User: The target is a DUF4279 domain-containing protein from Mucilaginibacter.

Target sequence: MSLQDQISKAVITEIEQQNWGATEQFMQIHEVVKVDEKPKVEHIVIRENIAIAYLPVKNERFHLAIHFDVEPEMEIRYVGTEDYNKVYLRSTSDTLTAGEIAALTTLSETETFNTGDKKTFGKALYKFSGANYEPNPGPDSFENKIEKLLDYLEQDRAGVKALVNNANACIQVDKDIHNGNGLIGGPYINKQIIKRMAALDLEIAFSQYAAGNSFQ

Starting nanobody, numbered sequentially: EVQLVESGGGLVQPGGSLRLSCAASGRTHDRYVMAWFRQAPGQEREFVAGINWNGRNTLYADSVRGRFTNSRDNSKNTLYLQMNSLRAEDTAVYYCAAVNSSAFLNALSSKSYGYWGQGTLVTVSS

The structures and binding effects here are all model predictions, so experiments might show something different.

The first step changes the binder's serine 102 to asparagine and leucine 105 to threonine. Ser102 hydrogen-bonds to target Tyr78, and Leu105 grazes target Asn181 and Phe215. What happens?

Reply: Computed binding is essentially unchanged, so the starting design remains the incumbent. Asn102 packs against Tyr78 and forms a backbone hydrogen bond with target Thr81, perhaps offsetting the lost bond. Thr105 stays in light contact.

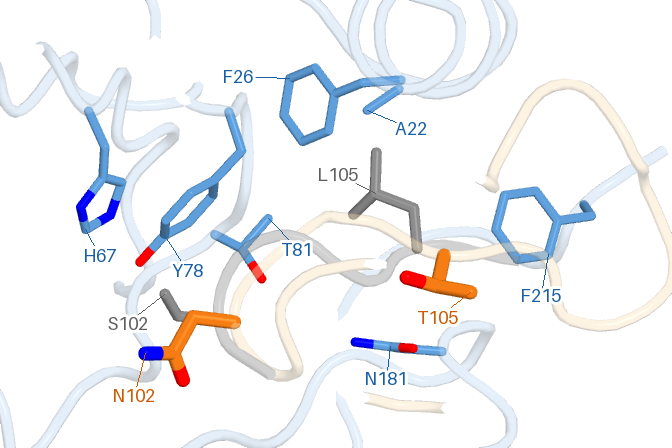
Serine 102 to asparagine and leucine 105 to threonine near target Tyr78, Thr81 and Phe215, with old side chains gray, new ones orange and target residues blue. Each close-up shows one of several predicted models, with close polar atoms joined by dashes; the text counts only contacts that most of the models share.

User: What about tyrosine 32 to asparagine, glycine 50 to tyrosine and leucine 105 to aspartate? Tyr32 hydrogen-bonds to target Arg77, Gly50 brushes target Leu183, and Leu105 lightly meets Asn181 and Phe215.

Reply: The predicted loss is large, and no reliable pose emerges. Crowding at 50 or a charge near Phe215 could be responsible, but the changes cannot be separated.

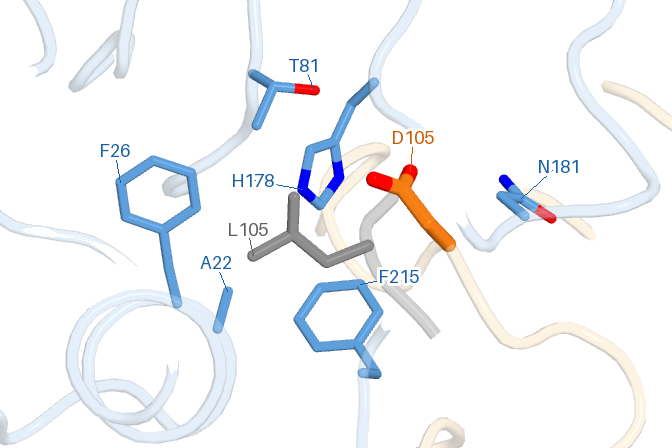
Leucine 105 to aspartate near target Phe26, Asn181 and Phe215.

User: And tyrosine 32 to phenylalanine alone, removing the hydroxyl from the residue bonded to target Arg77?

Reply: The predicted effect is neutral, and Tyr32 stays. Phe32 makes no lasting target contact, which suggests the hydrogen bond is dispensable.

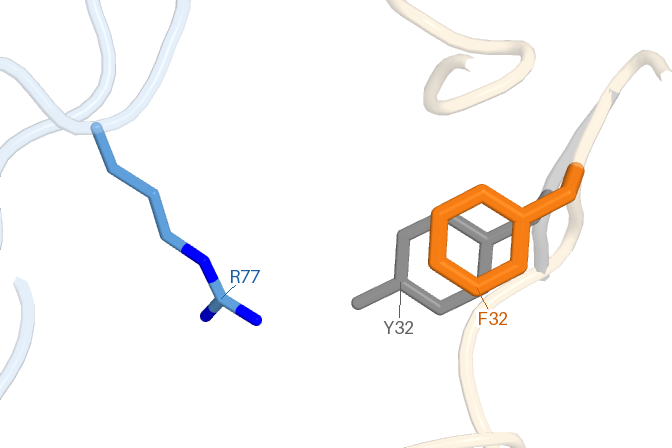
Tyrosine 32 to phenylalanine beside target Arg77.

User: How does tryptophan 53 to glycine fare? Trp53 lies against target Tyr188.

Reply: The modelled interaction gets weaker, and the pose becomes uncertain. Glycine probably cannot replace the broad ring's packing, and may also loosen CDR2.

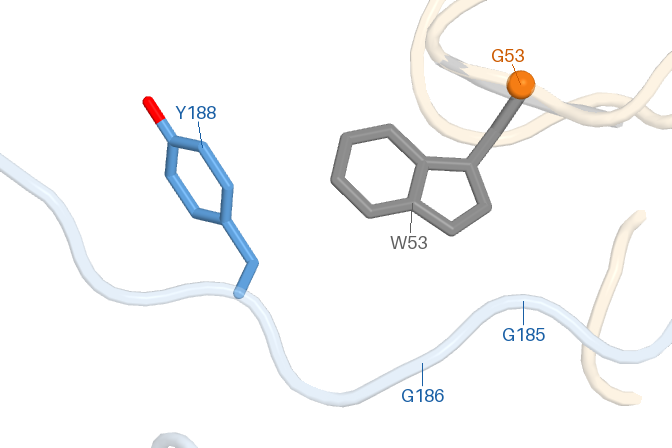
Tryptophan 53 to glycine near target Gly185, Gly186 and Tyr188.

User: Next are leucine 59 to arginine and serine 109 to phenylalanine. The old residues just reach target Leu183 and Gln25, respectively.

Reply: Computed binding goes down, with no dependable pose. A charge beside nonpolar Leu183 or a bulky ring beside Gln25 may fit poorly.

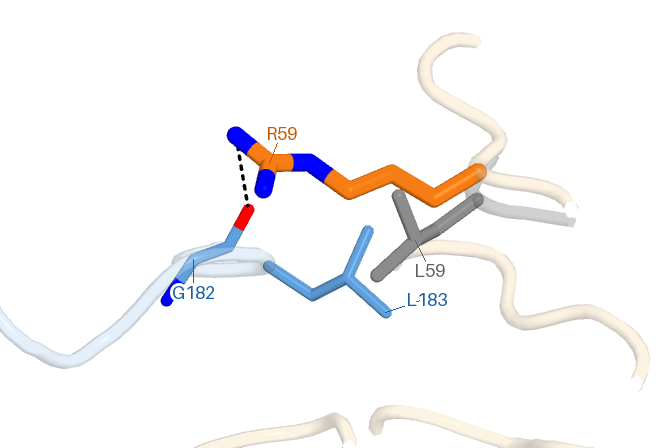
Leucine 59 to arginine near target Gly182 and Leu183.

User: Take threonine 58 to isoleucine, leucine 59 to phenylalanine and asparagine 106 to threonine. Thr58 and Leu59 skim target Leu183, while Asn106 rests on target Phe215.

Reply: The modelled interface deteriorates sharply. Without a trustworthy pose, contacts cannot explain why, but greasier residues near Leu183 are evidently no guarantee of a gain.

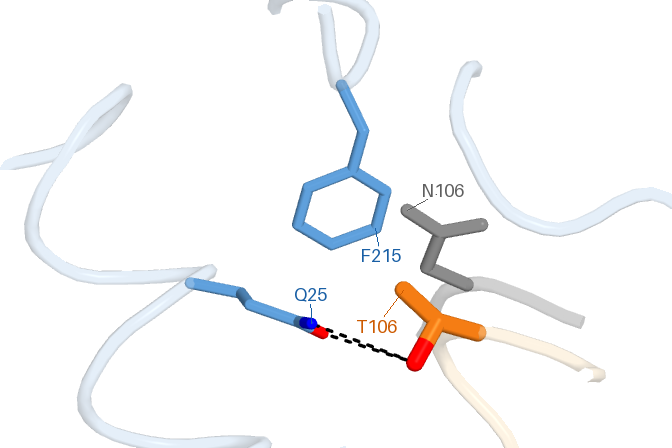
Asparagine 106 to threonine near target Gln25 and Phe215.

User: Suppose threonine 58 to isoleucine comes with asparagine 54 to tyrosine and asparagine 106 to tyrosine. Asn54 has no stable contact, Thr58 grazes target Leu183, and Asn106 packs against target Phe215.

Reply: The predicted effect is negative, and the pose is again unresolved. This step and the previous one both introduce Ile58 and remove Asn106, making either change a suspect.

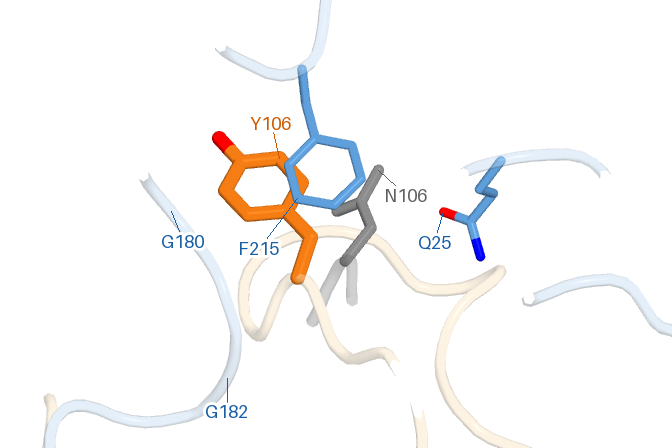
Asparagine 106 to tyrosine near target Gln25, Gly182 and Phe215.

User: What follows from asparagine 52 to serine and glycine 114 to asparagine? Asn52 brushes target Leu183 and Gly185, and Gly114 has no steady partner.

Reply: There is a predicted gain, making this the incumbent. Ser52 packs against Leu183, and Asn114 reaches target Trp20. The smaller serine may allow a closer fit while asparagine adds surface, though neither is isolated.

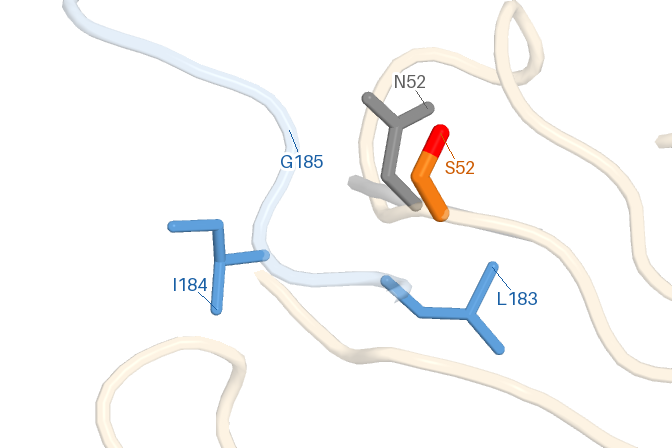
Asparagine 52 to serine beside target Leu183, Ile184 and Gly185.

User: Now aspartate 30 to glutamate and arginine 31 to leucine. In the incumbent, Asp30 forms a salt bridge with target Arg77, while Arg31 forms one with target Glu143 and leans on target Tyr188.

Reply: Computed binding goes down. Glu30 keeps its bridge, but Leu31 loses steady contact. Binder Asn100 and Ser102 also lose their hydrogen bonds to target Tyr78, and Ser102 its backbone bond to Thr81. Removing arginine's charge and reach seems the likelier cause.

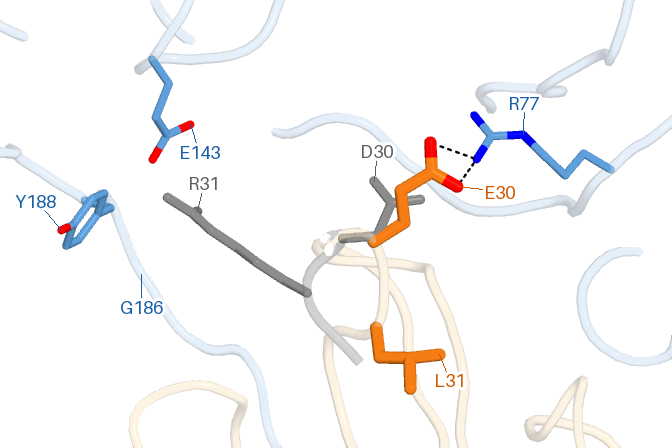
Arginine 31 to leucine and aspartate 30 to glutamate near target Arg77, Glu143 and Tyr188.

User: Consider glycine 50 to tyrosine, alanine 103 to methionine and asparagine 114 to aspartate. Gly50 skims target Leu183, while Ala103 and Asn114 sit against target Tyr78 and Trp20, respectively.

Reply: A large predicted loss follows, with no credible pose. Tyr50 now features in two steep losses, hinting at limited room, although methionine's bulk or aspartate's charge could also matter.

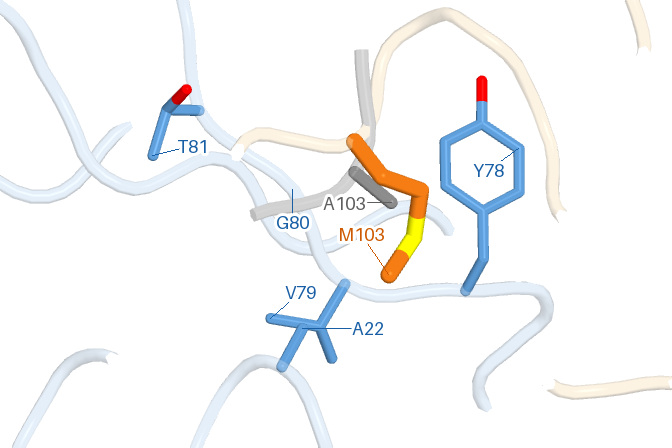
Alanine 103 to methionine near target Ala22, Tyr78 and Gly80.

User: What about tryptophan 53 to methionine and lysine 111 to valine? Trp53 packs against target Tyr188 and hydrogen-bonds to the target's Ile184 backbone. Lys111 makes a salt bridge with target Glu24.

Reply: The modelled interaction gets much weaker, and the binder has no settled placement. Methionine lacks tryptophan's ring and hydrogen-bond donor, and valine cannot pair with glutamate, so two anchors may be lost together.

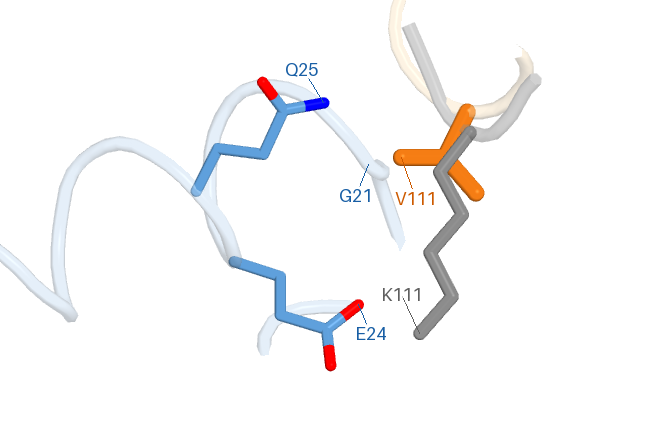
Lysine 111 to valine near target Gly21, Glu24 and Gln25.

User: Then arginine 31 to proline, asparagine 100 to histidine and serine 112 to asparagine? Arg31 contacts target Glu143 and Tyr188, Asn100 packs and hydrogen-bonds with target Tyr78, and Ser112 bonds to target Gln25.

Reply: The modelled interface deteriorates. His100 preserves both Tyr78 interactions, but Pro31 has no lasting contact. Asn112 only grazes target Ala22 and Gln25, while binder Ser109 picks up a bond to Gln25. Losing Arg31 is again a plausible cause.

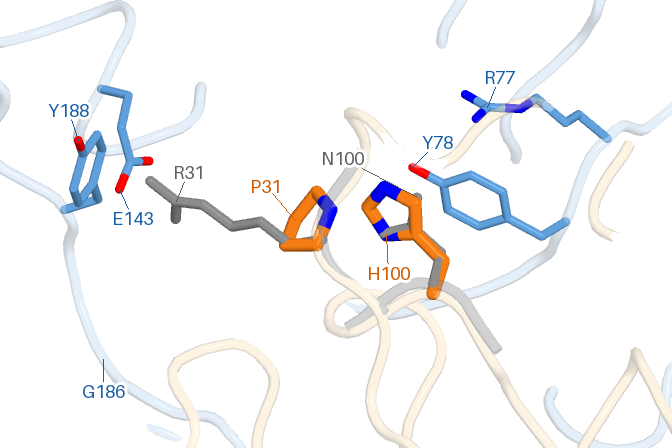
Asparagine 100 to histidine and arginine 31 to proline near target Tyr78, Glu143 and Tyr188.

User: How about asparagine 54 to aspartate alone? Asn54 now lightly touches target Gly185.

Reply: Computed binding goes up, giving a new incumbent, although Asp54 has no steady contact. Binder Tyr32 regains its bond to target Arg77, and binder Ser102 and Phe104 pack against target Tyr78 and Ala22. Meanwhile, Arg31 loses its salt bridge, and both it and Trp53 leave target Tyr188. The charge may shift the loops, but these contacts do not clearly explain the gain.

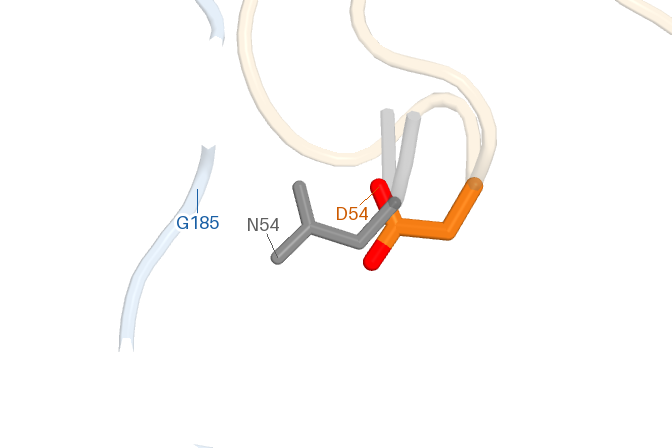
Asparagine 54 to aspartate beside target Gly185.

User: Next come serine 101 to aspartate, phenylalanine 104 to valine and serine 110 to valine. Neither serine has a stable contact. Phe104 packs against target Ala22, Gln25, Phe26, Gly80, Thr81, His178 and Phe215, and shares a backbone hydrogen bond with target Val79.

Reply: The predicted effect is positive, and all three carry forward. Asp101 and Val104 brush target Asn181, Val104 also grazes Ile184, and Val110 stays free. Binder Leu105 now packs against Ala22 and Gln25, suggesting that CDR3 rearranges so leucine takes over part of phenylalanine's site. Arg31 recovers its bridge to target Glu143, while the Tyr32 and Ser109 hydrogen bonds and Ser102's packing on Tyr78 disappear.

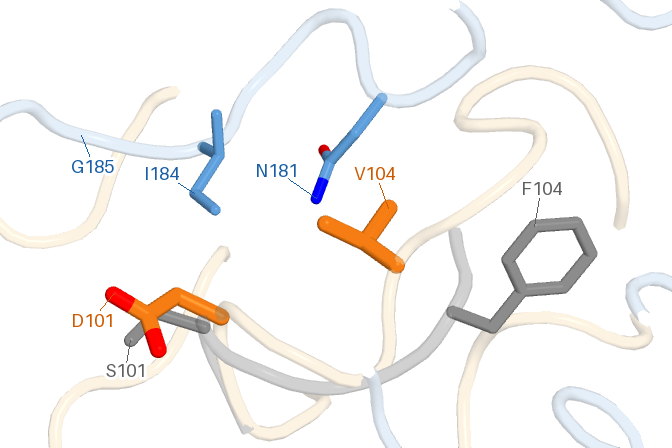
Phenylalanine 104 to valine and serine 101 to aspartate near target Asn181, Ile184 and Gly185, with the old binder laid onto the new pose.

User: And valine 33 to alanine, arginine 56 to glycine and asparagine 100 to histidine? Val33 rests on target Leu183, Arg56 has no steady partner, and Asn100 packs against target Tyr78.

Reply: The modelled interface improves, so this becomes the incumbent. Ala33 only skims Leu183, Gly56 makes no steady contact, and His100 keeps the Tyr78 packing. Binder Trp53 and Asp54 gain hydrogen bonds to the target's Gly186 backbone, and Val104 packs against target Gly182. Smaller side chains may let this target loop settle closer, though no single change can be credited.

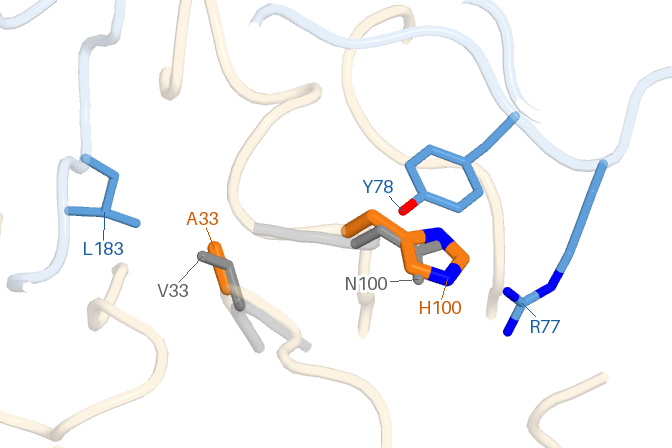
Asparagine 100 to histidine and valine 33 to alanine near target Arg77, Tyr78 and Leu183.

User: Which design is best overall, and what does this target want?

Reply: This last incumbent is best, with a large predicted gain over the start and a confidently modelled interface.

Final sequence: EVQLVESGGGLVQPGGSLRLSCAASGRTHDRYAMAWFRQAPGQEREFVAGISWDGGNTLYADSVRGRFTNSRDNSKNTLYLQMNSLRAEDTAVYYCAAVHDSAVLNALSVKSYNYWGQGTLVTVSS

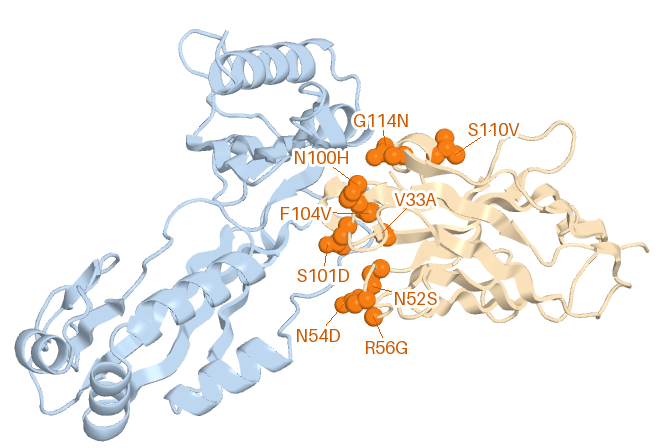
The whole final complex, with the target pale blue, the binder pale orange and side chains that differ from the start as orange spheres.

The predictions favor complementary charges: binder Arg27, Asp30, Arg31 and Lys111 pair with target Asp69, Arg77, Glu143 and Glu24, respectively. They also favor nonpolar or ring surfaces, with binder Leu105 against target Ala22, Phe26 and Phe215, Trp53 against Tyr188, and His100 against Tyr78.

Along the target's glycine-rich loop from Gly180 to Gly186, they favor compact binder residues such as Ala33, Ser52 and Val104, plus backbone-directed hydrogen bonds from Trp53, Asp54, Asn57 and Asp101. Small polar residues suit the other contacts: binder Ser102 at target Thr81, Asn106 at Phe215, Ser112 at Gln25 and Asn114 at Trp20.

The clearest thing to avoid is stripping away Trp53's side chain. Predicted losses also accompany replacing Arg31, Asn106 or Lys111 and enlarging positions 50, 58, 59 or 103, though that evidence comes only from combined changes.